Substitutions in a nanobody against a Nitrospirota PilZ domain protein

The target is a PilZ domain-containing protein from Nitrospirota.

Target sequence: MNRHASTVRGSERSDEVTENERRGRRVDLSCRVFFFGKDDFEGEAVLVDVSTGGCQISTSETIAVGALLKLSIFLPDHKWPMRVDEVIVRWAQDGRYGIEFTSIRLAQRERLRALVMKGKG

Starting nanobody sequence: DVQLVESGGGLVQAGGSLRLSCAASGFTFSDYVMYWGRQAPGKGREWVSFILRRGRPAAYASSVKGRFTISRDNAKNTLYLQMNNLKPEDTALYYCAKMNFNVGDDEESWGQGTQVTVSS

Co-folded model of the target and the binder:
Amino acid sequence: MNRHASTVRGSERSDEVTENERRGRRVDLSCRVFFFGKDDFEGEAVLVDVSTGGCQISTSETIAVGALLKLSIFLPDHKWPMRVDEVIVRWAQDGRYGIEFTSIRLAQRERLRALVMKGKG
Amino acid sequence: DVQLVESGGGLVQAGGSLRLSCAASGFTFSDYVMYWGRQAPGKGREWVSFILRRGRPAAYASSVKGRFTISRDNAKNTLYLQMNNLKPEDTALYYCAKMNFNVGDDEESWGQGTQVTVSS
């Protein structure tokens, strides 16, 4: 019996899939995000993308790089918003902000992992 | 002690209006995002609306958008929900909460609730 049939080239994994496509499975949703900072700094943004470790948001509000915020993110997988206890703004460009989650409950990270794997954000 | 007391519920015909109030004490009300949730008999809790600390912006569940208006009066430590054009599916126990990021969704501090019953 020939076992070589199980080793057909390229069928198991496609190298055509880029690292960005795997990481950047983007859900084109107008998901609302609310941010809350010190001294009554707060506002609304739109989610651009999300991963298990962070997100990108778009807003007309001015947010300082290095700001520590709490987030409330409305995702389609659940009736309740995802709440992130602490994030830090890592970069800002043209009304977009790159955000790292620095304190997030395990259950919320698992929720994100499931959502990103399904291609919904 | 944190205390949230809802009022303003009652029996109303479809198409009618009610205004709910939530009196808060035991914490600095203006420091917290506040929200309304509801729970129909035999159903899970659902988020209805929340309002940021300065009273704007406000967010609404799609099922109530355009009909419900959340507001707050930080000087009176009071949260409000104006409900217009009520429907039978709005029948639920309505409760307010301060938003807390340190607990799970089912561990939130809730008020006792006020019953809203919409008859057809």
């Amino acid at each position: 019996m020939n076992r070589h049939a199980s080793t057909v080239r390229g069928s198991e994994r496609s190298d055509e899939v880029t690292e960005n496509e795997r990481r950047g499975r983007r859900v084109d949703l107008s998901c609302r995000v609310f941010f809350f900072g010190k001294d009554d700094f707060e506002g609304e943004a739109v989610l651009v993308d999300v991963s298990t470790g962070g997100c990108q948001i778009s807003t007309s509000e001015t947010i300082a790089v290095g700001a520590l915020l709490k987030l409330s993110i409305f995702l389609p997988d659940h009736k309740w918003p995802m709440r992130v206890d602490e994030v830090i703004v890592r970069w800002a460009q043209d009304g977009r902000y790159g955000i790292e989650f620095t304190s997030i409950r395990l259950a919320q990270r698992e929720r994100l992992r499931a959502l990103v794997m399904k291609g919904k954000g | 002690d944190v205390q949230l007391v809802e009022s303003g519920g009652g029996l109303v015909q479809a198409g009618g209006s009610l205004r709910l109030s939530c009196a808060a004490s035991g914490f600095t009300f203006s420091d917290y995002v506040m929200y309304w949730g509801r729970q129909a008999p035999g159903k899970g809790r659902e988020w209805v609306s929340f309002i940021l600390r300065r009273g704007r912006p406000a967010a609404y569940a799609s099922s109530v958008k355009g009909r419900f208006t959340i507001s707050r009066d930080n000087a009176k430590n009071t949260l409000y929900l104006q409900m217009n054009n009520l429907k039978p599916e709005d029948t639920a126990l309505y409760y307010c909460a301060k938003m807390n990021f340190n607990v799970g969704d089912d561990e939130e501090s809730w008020g006792q609730g006020t019953q809203v019953t919409v008859s057809s």

Every structure and every effect on binding described here is predicted by a model, and none is measured.

The first variant, R53G+G104N, scores far below the starting nanobody, which remains the parent sequence. In the binder's CDR2 loop, R53 forms a salt bridge with target E42 and hydrogen bonds to the target backbone at G37 and F41, while G104 in CDR3 only grazes the target. Glycine has no side chain to make those bonds, and the variant cannot be placed reliably. Losing the arginine is the likelier cause, but the paired substitutions cannot be separated.

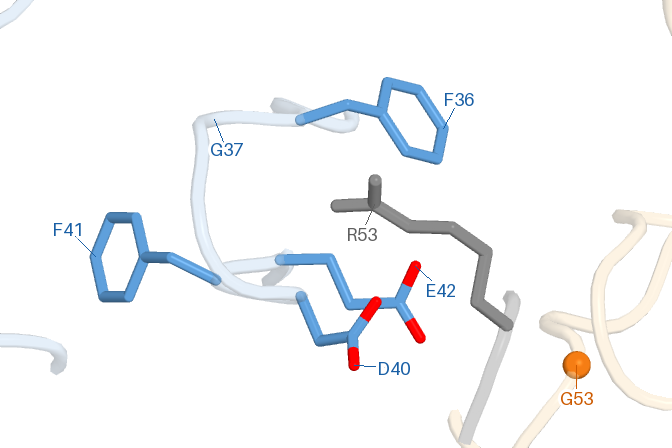
R53G is shown near target G37, F41 and E42, with the old side chain gray, the new one orange and target residues blue. Each close-up shows one of several predicted models, with close polar atoms joined by dashes; the description keeps to bonds found in a majority of the models.

L52R is predicted to weaken binding. Leucine at this CDR2 position rests against target F34, F36, E42 and G43. Arginine trades that packing for a hydrogen bond to the E42 backbone and a salt bridge with target E61, and neighbouring binder R53 loses its bond to F41. The new polar contacts apparently do not repay what is lost.

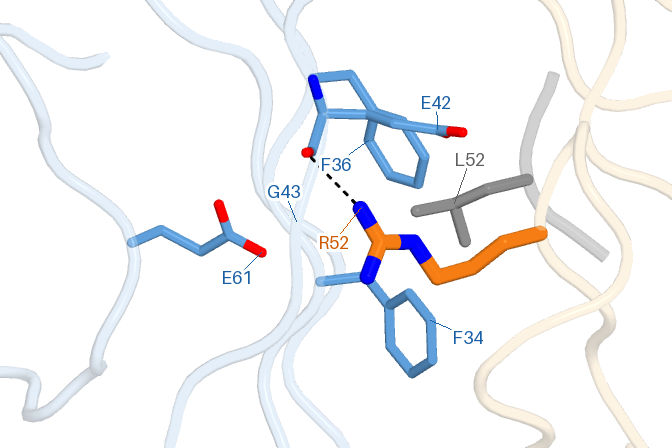
L52R is shown with target F34, F36, E42 and E61.

V103D, in CDR3, scores below the parent sequence. The valine only brushes target R83 and R105, so an acid might seem a natural partner for these arginines. However, the model finds no dependable binding arrangement for the variant, and the contacts do not explain the decline.

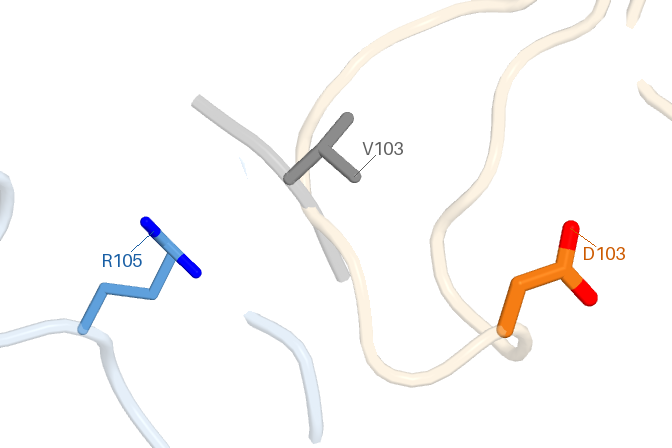
V103D is overlaid on the parent sequence's pose beside target R105.

R54V+G104D leaves predicted binding essentially unchanged and is not carried forward. In CDR2, valine gives up the arginine's contact with target D40 and its backbone hydrogen bond to target E42. In CDR3, the new aspartate forms a salt bridge with target R105. A loss and a gain may cancel, or both may matter little.

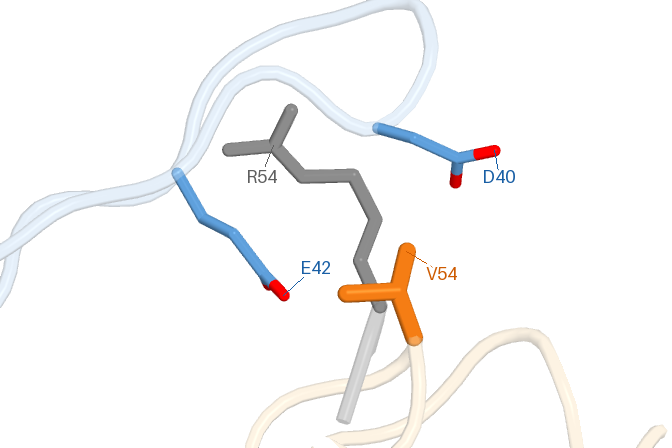
R54V is shown beside target D40 and E42.

R54K scores about level with the parent sequence, which is retained. Lysine keeps the positive charge, the contact with target D40 and the backbone hydrogen bond to target E42. One long, basic side chain seems to serve as well as the other at this acidic edge.

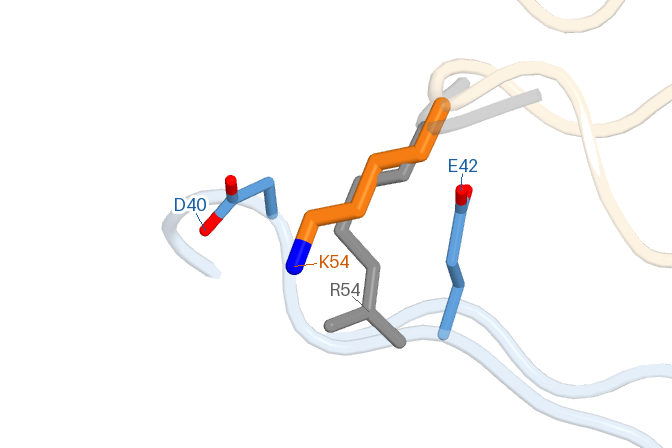
R54K is shown with target D40 and E42.

With R54Y, binding is predicted to weaken. The variant's placement is uncertain, so the fate of the contacts with target D40 and E42 is unknown. Because valine is tolerated here, at least alongside G104D, the bulky ring may be more of a problem than the missing charge.

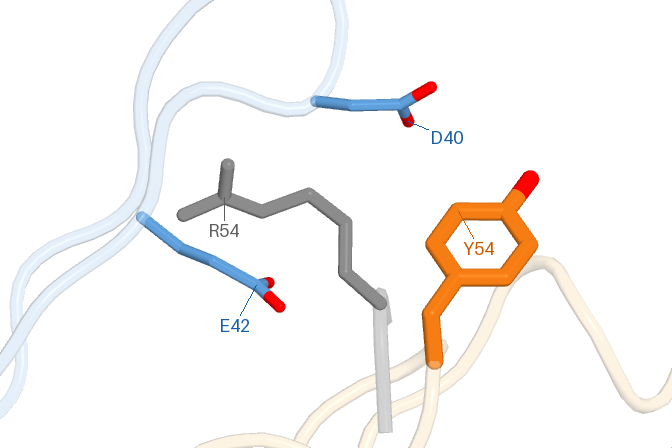
R54Y is shown next to target D40 and E42.

R53Y scores far below the parent sequence, and no reliable complex emerges. Tyrosine is large and can hydrogen bond, but it lacks the charge that pairs with target E42 and the branched set of donors that reaches the target backbone at G37 and F41. This single substitution suggests that the site needs arginine's chemistry as well as its size.

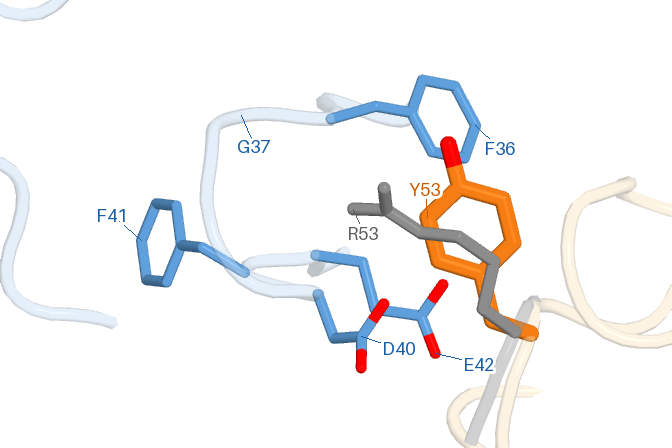
R53Y is shown among target G37, D40, F41 and E42.

D105P is predicted to strengthen binding greatly, and this variant becomes the parent sequence. The CDR3 aspartate lies against target W80 and forms a salt bridge with target R83, whereas proline keeps only the W80 contact. Elsewhere, binder Y35 gains a hydrogen bond to R83, binder W47 gains one to the backbone of target K79, and CDR2 contacts around target F34 shift. Proline's nonpolar ring may suit the tryptophan, and its rigidity may hold the loop in a useful shape. Giving up a salt bridge can evidently be worthwhile.

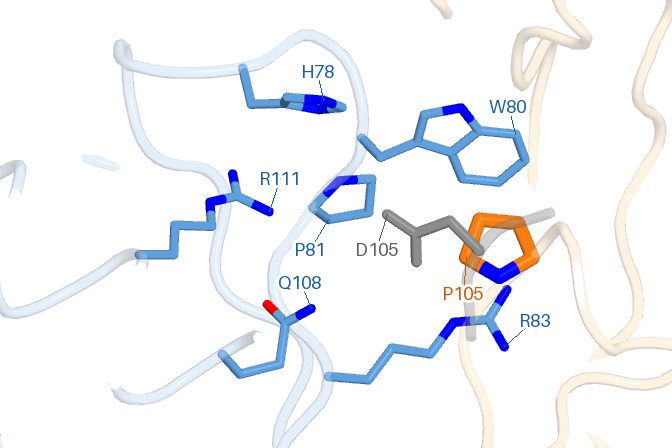
D105P is shown with target W80, P81 and R83.

F50W falls far below the new parent sequence in score. Phenylalanine at this CDR2 position meets the rings of target F34 and F74. Tryptophan keeps F74 and reaches target S72 and P81, but leaves F34, while binder R54 loses its packing against target E42. The larger ring probably fits this aromatic patch less well, despite its wider reach.

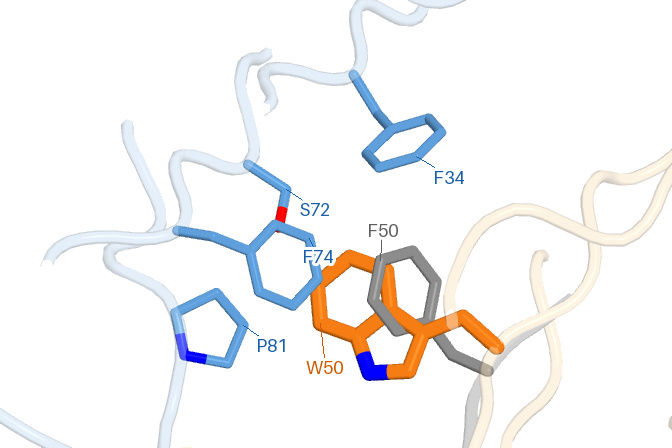
F50W is shown against target F34, S72, F74 and P81.

R53P+P105V is predicted to weaken binding sharply. Proline at binder position 53 removes both the arginine side chain and the backbone NH, while valine at 105 replaces the proline lying against target W80. The model cannot settle on a position for this variant. The other substitutions at 53 make that site a strong suspect, although the valine's share is unknown.

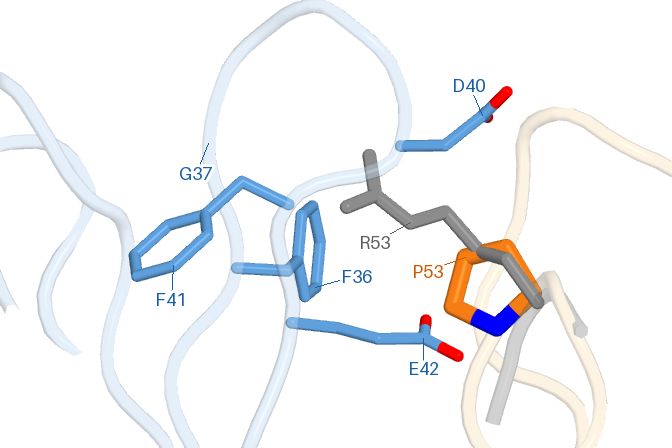
R53P is shown near target G37, D40, F41 and E42.

L52T scores above the parent sequence and takes its place, keeping D105P. Threonine preserves the leucine's contacts with target F36 and E42, restores one with target F34, and adds a hydrogen bond to E42. Binder R54 also gains a bond to the E42 backbone, although binder W47 loses its bond to target K79. With both a methyl and a hydroxyl group, threonine seems suited to this border between aromatic and acidic residues.

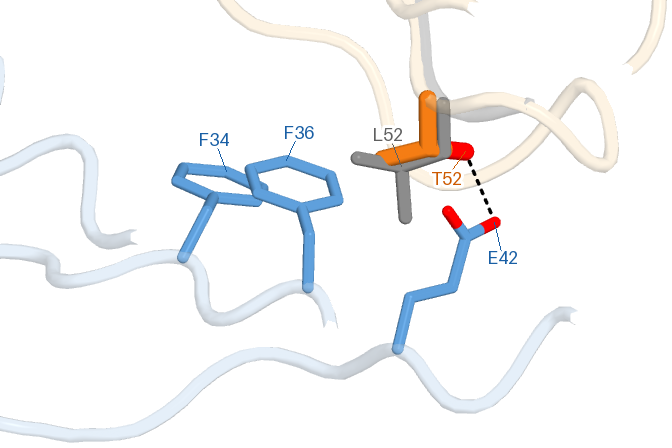
L52T is shown with target F34, F36 and E42.

For T52I, the prediction is much weaker binding. Isoleucine still touches target F34, F36 and E42, but the hydrogen bond to E42 disappears, as does the salt bridge from binder R54 to the same glutamate. Threonine and isoleucine both branch at the beta carbon, so the comparison points to threonine's hydroxyl, its smaller size, or both.

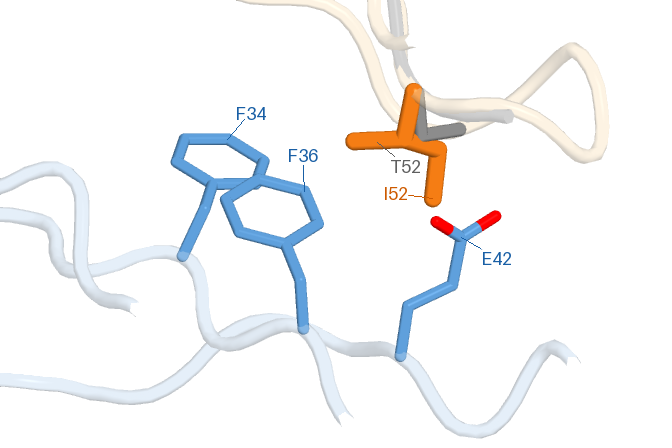
T52I is shown beside target F34, F36 and E42.

N100D+E108D is predicted to strengthen binding, and both CDR3 substitutions join the parent sequence. Each position keeps its link to target R83, a backbone hydrogen bond from 100 and a salt bridge from 108. Binder F101 now also touches target S72, and binder P105 touches R83. Added negative charge near the arginine and a shorter acid at 108 may seat the loop more snugly, but neither substitution is tested alone.

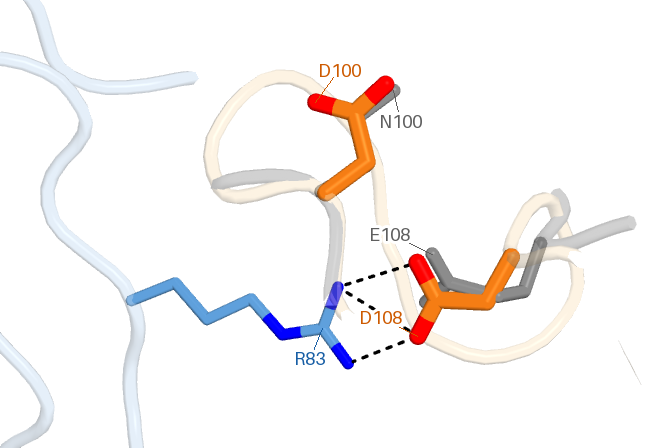
N100D+E108D is shown around target R83.

R53H scores far below this parent sequence. Histidine still lies against target F36 and hydrogen bonds to target E42, but the salt bridge and the bonds to the target backbone at G37 and F41 are gone. Shorter and mostly uncharged, it apparently cannot do arginine's work, which agrees with the other variants at this position.

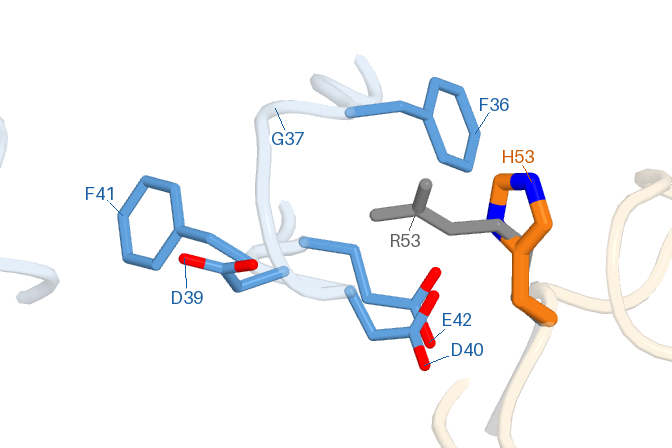
R53H is shown among target F36, G37, F41 and E42.

F101R is predicted to weaken binding severely. The CDR3 phenylalanine nestles among target F36, K70, L71, S72, R83 and D85, and with arginine there the model gives no trustworthy complex. A plausible reason is that the substitution removes a well-packed ring and brings positive charge close to K70 and R83.

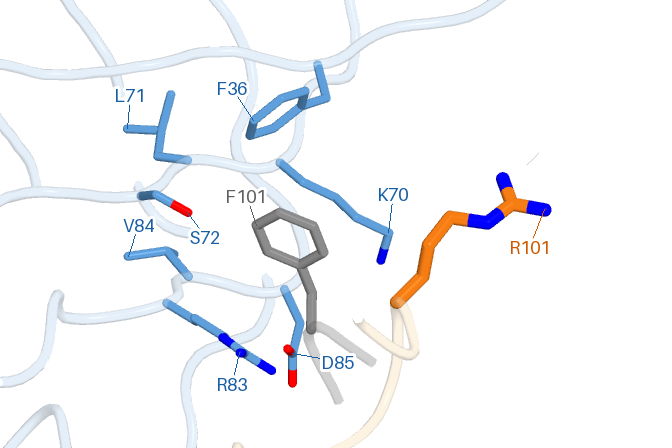
F101R is shown with target F36, K70, S72, R83 and D85.

The best design overall carries L52T+N100D+D105P+E108D. It scores far above the starting nanobody, and its interface is predicted with confidence.

Final sequence: DVQLVESGGGLVQAGGSLRLSCAASGFTFSDYVMYWGRQAPGKGREWVSFITRRGRPAAYASSVKGRFTISRDNAKNTLYLQMNNLKPEDTALYYCAKMDFNVGPDEDSWGQGTQVTVSS

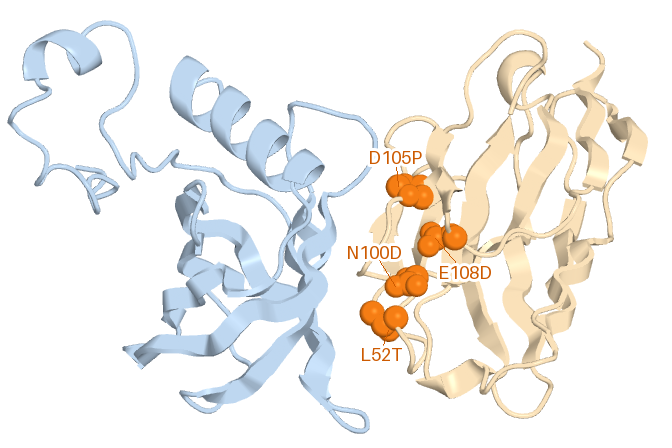
The final complex is shown with the target pale blue, the binder pale orange and the side chains that differ from the start as orange spheres.

The predictions favor a binder that covers the target's aromatic residues and matches the charges beside them. In CDR2, that means phenylalanine at 50 against target F34 and F74, a small hydroxyl-bearing threonine at 52 between target F36 and E42, and arginine at 53 to engage E42 and the nearby backbone. Binder position 54 accepts either arginine or lysine. In CDR3, they favor phenylalanine at 101, proline at 105 against target W80, and aspartates at 100 and 108, taken as a pair, around target R83. Binder Y35, W47 and W110 also surround W80, though no variant tests them.

The predictions argue against replacing binder R53, putting a larger ring at 50, or using isoleucine or arginine at 52. They also disfavor tyrosine at 54, arginine at 101, and aspartate at 103 or 105. A nearby opposite charge on the target is not enough to justify a charged side chain, which also has to suit the packing and hydrogen bonds around it.